The target is a bacterial DsrE/DsrF-like family protein.

Target sequence: MNDARTVILHASQNPHDVTRAVNSARHLHAAHPELDVRVIVNGSALDGLLASGAPSAPDGVRVQACAVGLGKRGADADALPRGVETVPGAITTIVEAELAGAVYVRI

Starting minibinder sequence: SKELEKLSDLELMKSFMKFLRENQDGVNEENPEMQAFYDVSEKRLLKGLKSEKEKKEFLKAVREGGFIEMYVYFARYVKANQ

The two are predicted to dock like this:
Amino acid sequence: MNDARTVILHASQNPHDVTRAVNSARHLHAAHPELDVRVIVNGSALDGLLASGAPSAPDGVRVQACAVGLGKRGADADALPRGVETVPGAITTIVEAELAGAVYVRI
Amino acid sequence: SKELEKLSDLELMKSFMKFLRENQDGVNEENPEMQAFYDVSEKRLLKGLKSEKEKKEFLKAVREGGFIEMYVYFARYVKANQ
């Protein structure tokens, strides 16, 4: 478990990137249940989590929104879909994960 | 900045990570300290990449994905050259 490789799927530029990232994460987890799959959302992509019809976090996938970006939009965790968490800052989280050996994929 | 240019690659990455942890609200393209870290790191990365293929892939990633891509590539570069 603690030896599981982390894969970051990063959605930042467009609201539609969130749906693509969550779908990719679900597929990746289903094919490779041993991977620690994290979708990290910041920037303009946050609007895709705050919009009507935004995807919930799939079982076995961590979907994480940048708290800084939510604050800039006047939102907080209460506005997020079911199962979506926050991280203090997306860039810090991604760079720390990369230094720790995560695989980074830009969506 | 002259002070950042004196740091080793590892020291620069550690200093950048300290800055990020201390200033999460100030982490943006308009922050002068972010710009200084970016400029020094990018210059080192471009100088240190061994092949034209790697340089082109890096530049394409930054063009398409923004400044976070530079730091992802720099983190990989630092790890590879320890």

All structures here are computer models, and every effect on binding is predicted from them rather than measured.

The first mutant is V40A, in helix 3 of the binder, where V40 makes no lasting contact with the target. It is predicted to bind more tightly than the starting design and becomes the parent, the design that subsequent swaps are made on and compared with. A40 does not engage the target either. Alanine suits a helix better than beta-branched valine does, so the gain may come from a steadier binder fold.

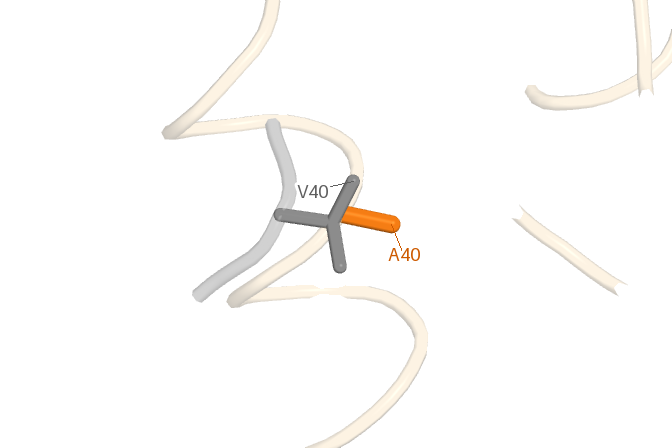
V40A, with no target residue near enough to draw; close-ups show the old side chain in gray, the new one in orange and any target residues in blue. These views use one predicted model apiece and draw its polar contacts as dashes; only those that persist from model to model count as bonds in the text.

F58Y adds a hydroxyl to a helix 4 ring that has no stable contact with the target. This mutant underperforms the parent by a wide margin in silico and is dropped. Y58 also stays off the target, while binder E69 gains a hydrogen bond to target Y104 and binder I68 loses its packing against target I94. The hydroxyl may be hard to accommodate within the binder's fold, although the contacts alone do not explain so large a loss.

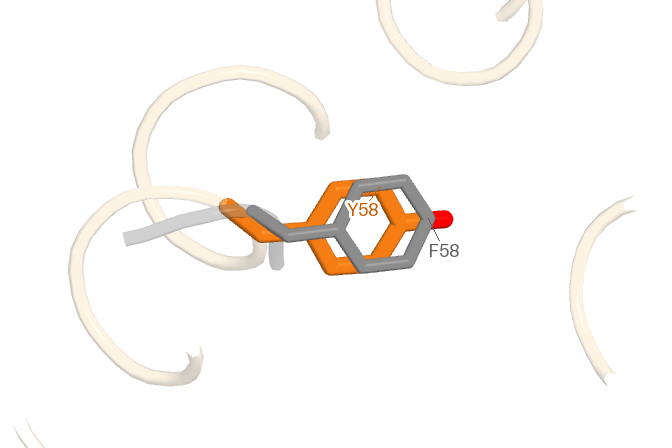
F58Y, with no target residue close enough to show.

In a binder loop, V27M replaces a valine that rests against target I91. Predicted binding is essentially unchanged, and the parent keeps V27. Methionine meets the same isoleucine and finds no further partner, which suggests that a longer nonpolar side chain adds little here.

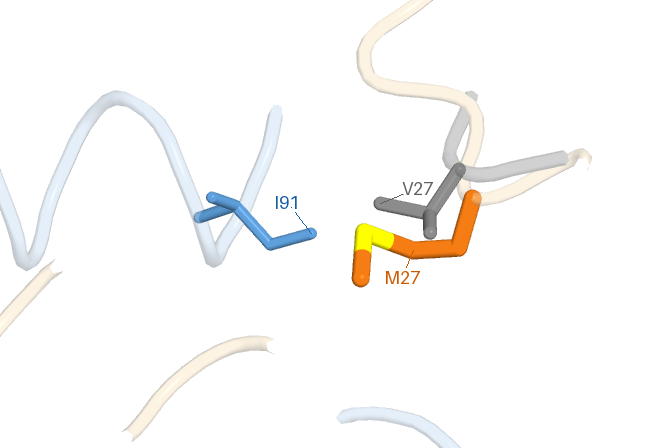
V27M beside target I91.

S15A removes the hydroxyl from a helix 2 serine with no regular partner on the target. The mutant is predicted to bind more weakly, so S15 stays. Alanine has no partner there either, and the contacts leave this result unexplained.

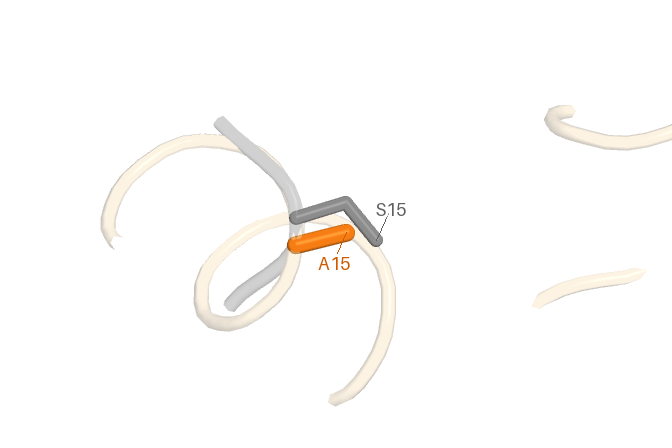
S15A, with no target residue within drawing range.

I68Q+R76H changes two positions in helix 5. In the parent, I68 nestles against target H10, I91 and I94, and R76 lies along target E98 and forms a salt bridge with it. The pair is predicted to bind far more weakly and is not kept. The mutant cannot be placed reliably on the target, so its contacts are unknown. A polar amide in a largely nonpolar patch could be costly, as could a short, mostly neutral histidine in place of arginine, but this mutant cannot separate the two effects.

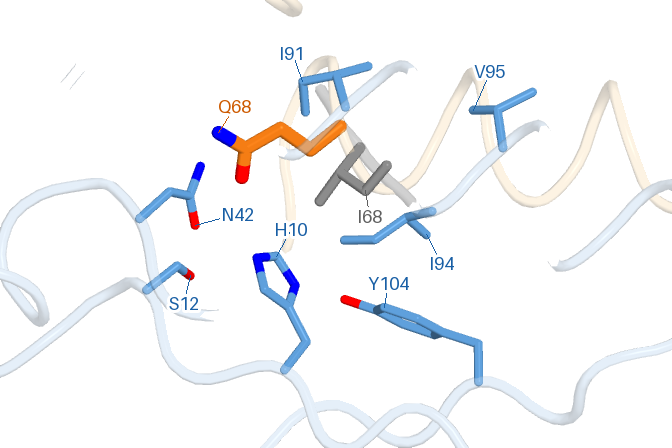
I68Q, with the mutant laid onto the parent's pose, among target H10, S12, N42, I91, I94, V95 and Y104.

R21K exchanges one positive side chain for another in helix 2, where R21 forms a salt bridge with target E96. In silico it performs on a par with the parent, which retains R21. Lysine preserves the bridge and also leans on target T92, while binder D25 gains hydrogen bonds to the backbone of target A90, I91 and T92. Either basic residue seems adequate, and the added contacts bring no clear benefit.

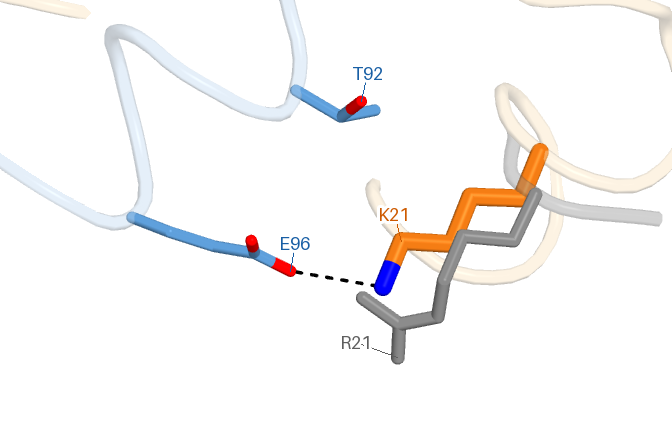
R21K with target T92 and E96.

E64R+E69W replaces two glutamates, in helices 4 and 5 respectively. Both form salt bridges with target R106, and E64 also hydrogen-bonds through its backbone to target Q13. The mutant outperforms the parent in silico, and both swaps are carried forward. The binder shifts on the target: R64 only grazes target R106, while W69 hydrogen-bonds to target E98 and packs against target Y104. Binder Q24 gains a backbone hydrogen bond to target N42, packing against G89 and a hydrogen bond to the backbone of A90. Binder M13 and M17 come away from target V95, and M17 from target E96 too. Less negative charge near target E98 may help, as may the closer seating of Q24, but neither swap can be credited alone.

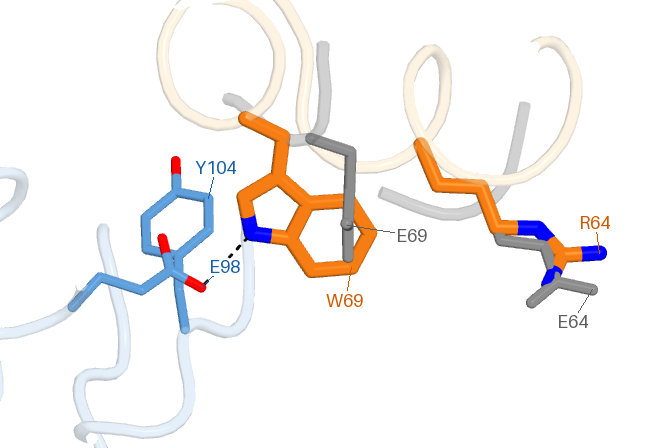
E64R+E69W with target E98 and Y104, the old binder laid onto the new pose.

W69Q puts an amide in place of the indole that hydrogen-bonds to target E98 and lies against target Y104. Tighter binding is predicted, and this mutant becomes the parent. Q69 keeps both interactions, and the neighboring binder residue I68 gains packing against target I91. Glutamine probably supplies the same hydrogen bond with less bulk, letting helix 5 settle more comfortably.

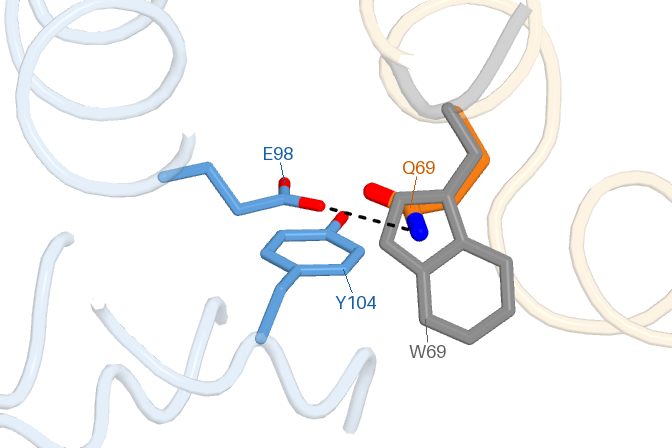
W69Q next to target E98 and Y104.

E30D shortens an acidic binder loop residue that has no persistent contact with the target. The prediction hardly moves, and E30 is retained. Aspartate likewise makes no contact, consistent with a charge-preserving swap outside the interface.

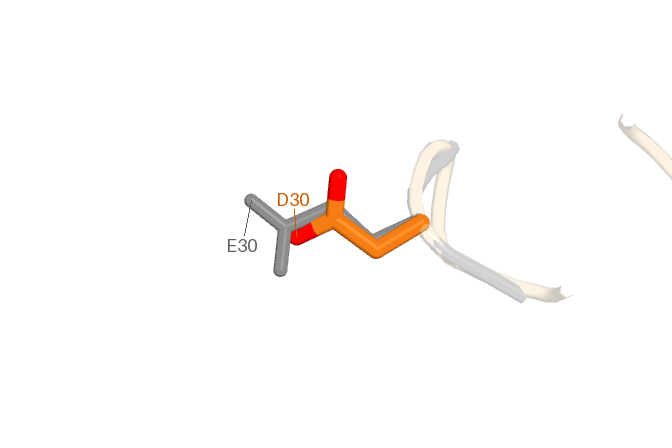
E30D, with no target residue near enough to appear.

A40E+Y71F combines a swap at A40, which is off the interface, with one at Y71 in helix 5, which sits against target V95. The mutant comes out level with the parent in silico and is set aside. E40 finds no target partner, F71 still covers target V95, and binder D25 loses its backbone-to-backbone hydrogen bond with target G43. The ring appears sufficient for the V95 contact without its hydroxyl.

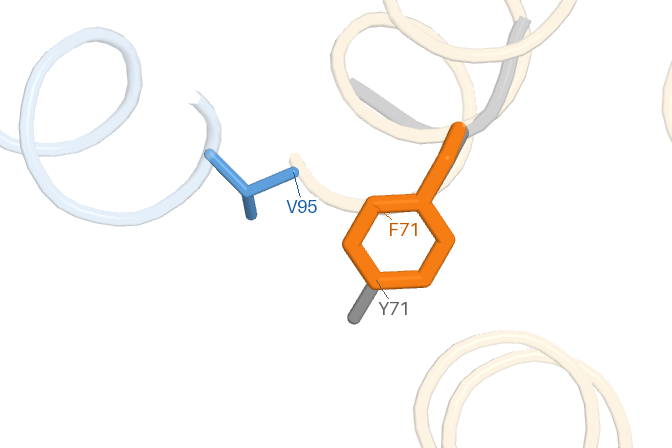
Y71F against target V95.

The loop swap E29L puts leucine in place of a glutamate that forms a salt bridge with target R106. Binding is predicted to stay about the same, so the parent stands. L29 has no lasting target contact, and the backbone bond between binder D25 and target G43 is lost as well. The salt bridge seems to contribute little, as is common for ion pairs exposed to water.

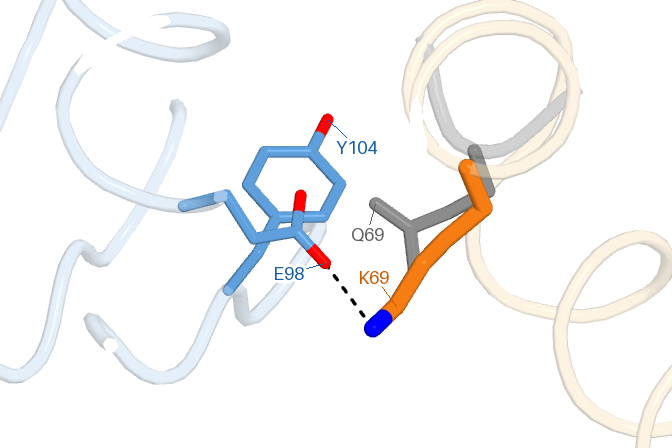
Q69K, from the mutant Q69K+R76K, with target E98 and Y104.

That Q69K+R76K mutant is tried just before E29L, on the same parent. Q69 hydrogen-bonds to target E98 and packs against Y104, while R76 hydrogen-bonds to the backbone of target E98. The pair matches the parent in silico and is not adopted. K69 lies against target E98 and Y104 and forms a salt bridge with E98, and K76 rests on target L99. A slender hydrogen-bond donor, charged or neutral, apparently serves at position 69.

M17N+K79W comes between those two mutants in the run. M17 in helix 2 packs against target T92 and V95, and K79 in helix 5 just brushes target L99. No real change in binding is predicted, and neither swap is kept. Neither N17 nor W79 holds a contact with the target, which suggests that the old contacts carry little weight in this pose.

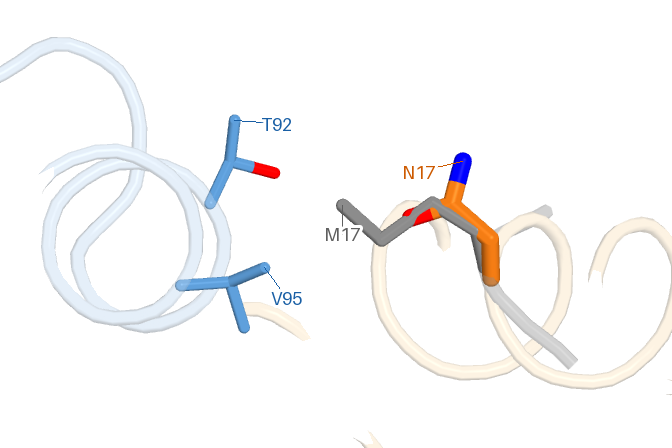
M17N with target T92 and V95.



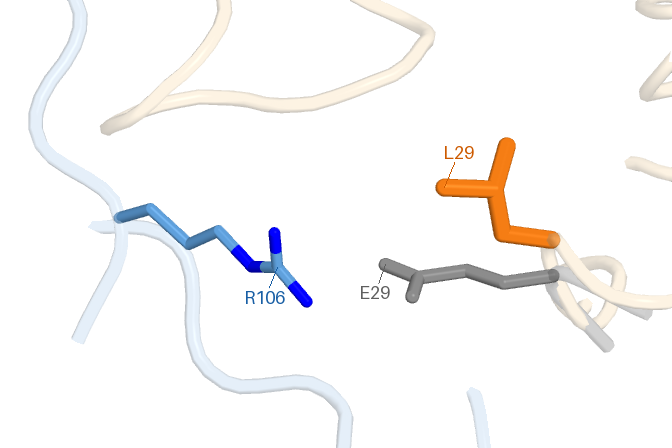
E29L beside target R106.

M17V places a shorter nonpolar residue where methionine reaches target T92 and V95. It ties with the parent in silico, and M17 remains. Valine makes no stable target contact, and binder D25 loses its backbone bond to target G43. With no second swap involved, this is firmer evidence that the methionine's packing is dispensable.

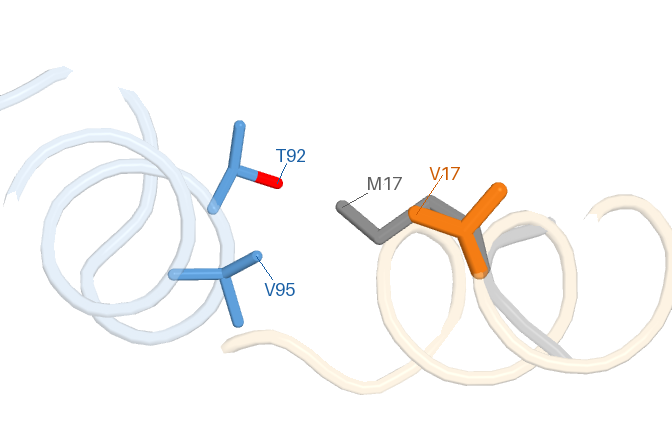
M17V near target T92 and V95.

Q24S shortens a binder loop residue. Q24 packs against target V68, G89 and I91, hydrogen-bonds to the backbone of A90, I91 and T92 and to the T92 side chain, and bonds through its own backbone to target N42. The mutant is predicted to bind more weakly and is discarded. Serine still touches target G89 and hydrogen-bonds to A90, I91 and T92, but no longer packs against V68 or I91. Binder D25 takes over the contacts with target N42 and V68, giving up its backbone bond to G43 and its salt bridge with R73, and binder R21 settles against target T92. Glutamine's length probably lets it fill this site and hydrogen-bond at once, leaving D25 free for its own partners.

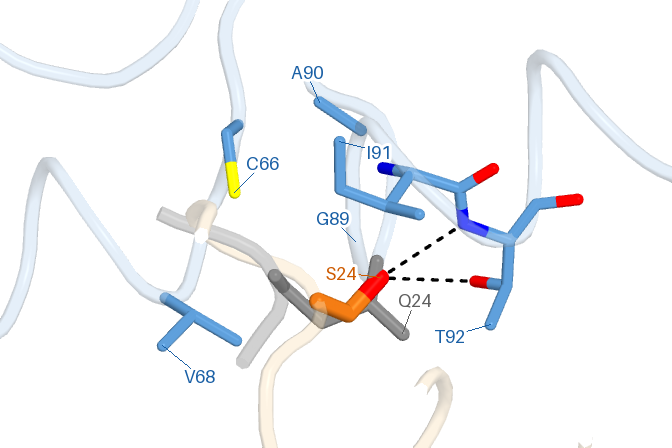
Q24S among target C66, V68, G89, A90, I91 and T92.

R76A trims the helix 5 arginine that hydrogen-bonds to the backbone of target E98. Predicted binding is much as before, and the parent is unchanged. A76 is out of contact, binder Q69 loses its packing against target Y104, and binder R64 gains a hydrogen bond to the backbone of target R106. Either the R76 bond is worth little or the new bond offsets its loss.

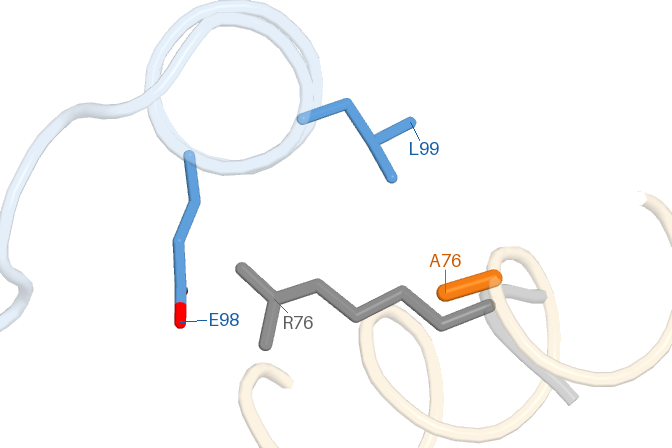
R76A with target E98 and L99.

R21L+R76A repeats that removal of the bond to target E98 and also replaces R21, which in this parent only skims target T92. The pair underperforms in silico and is not carried forward. L21 packs against target T92 and A76 has no partner. Binder M17 loses target T92, binder Q69 loses target Y104, and the backbone of binder R63 gains a hydrogen bond to target R106. Since R76A alone is neutral, the loss points to R21L, at least in this combination. Lysine is tolerated here on an earlier parent, so a long, positive side chain may matter more than added packing.

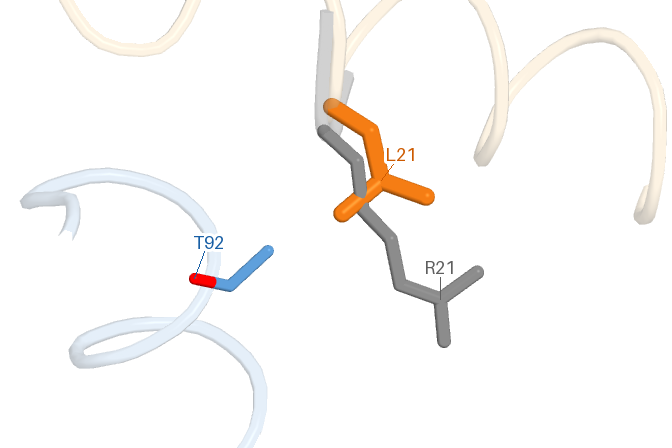
R21L beside target T92.

Y71I+R76K alters the ring that lies on target V95 and the arginine bonded to the backbone of target E98. The mutant is predicted to bind about as tightly as the parent, which is retained. I71 makes only glancing contact with target V95, while binder K76 and A75 both meet target L99. Binder M17 comes off target T92, and binder I68 off target I91. The new packing around L99 may balance these losses.

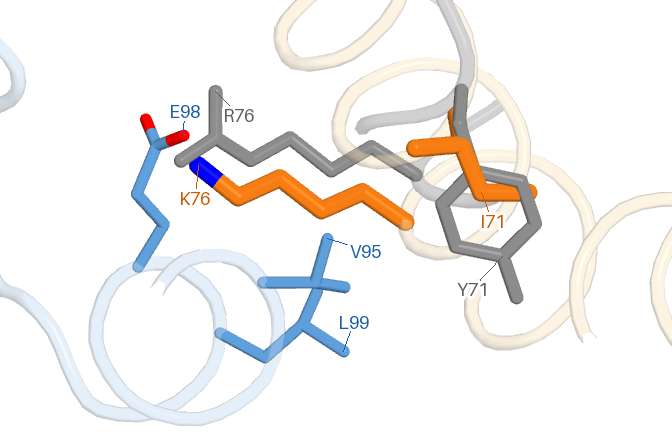
Y71I+R76K with target V95, E98 and L99.

The best design overall is the parent produced by W69Q. Relative to the start it carries V40A+E64R+E69Q, and it is predicted to bind far more tightly, with a confidently modelled interface.

Final sequence: SKELEKLSDLELMKSFMKFLRENQDGVNEENPEMQAFYDASEKRLLKGLKSEKEKKEFLKAVRRGGFIQMYVYFARYVKANQ

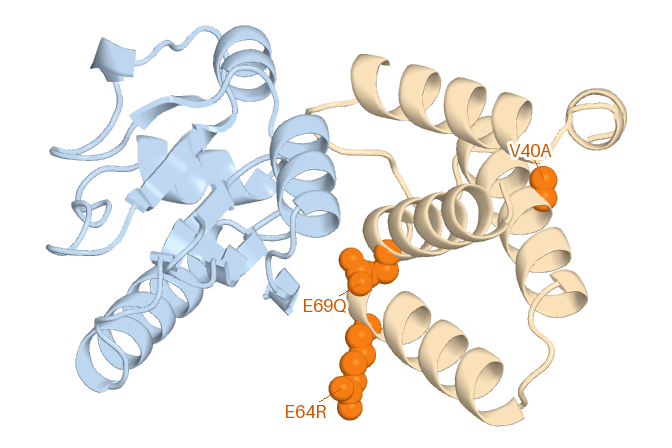
The final complex, with the target in pale blue, the binder in pale orange and the side chains changed by V40A+E64R+E69Q as orange spheres.

The predictions favor a binder that holds this target with the Q24 loop and helix 5. Binder position 24 does better with glutamine than with serine, probably because it can hydrogen-bond to the target backbone from A90 to T92 while packing against V68 and I91. Beside it, binder D25 reaches target G43 and R73. The target's nonpolar patch of I91, I94 and V95 is covered by binder L20, F67, I68 and Y71, and position 71 also accepts phenylalanine or isoleucine in the pairs tried. Facing target E98 and Y104, binder position 69 is best served by a slim hydrogen-bond donor: glutamine outperforms tryptophan in silico, and lysine holds level when paired with R76K. R64 is part of the final design, though its own contribution is untested. Away from the interface, alanine is favored over valine at binder position 40.

The predictions argue against shortening Q24, against leucine in place of the basic residue at binder position 21, and against I68Q+R76H. In that pair the polar residue at 68 is the likelier cause, since R76 can be removed without cost on a later parent. Binder M17, E29 and K79 tolerate the swaps tried but gain nothing from them. Positions off the interface still need care, as S15A is predicted to weaken binding and F58Y to weaken it greatly.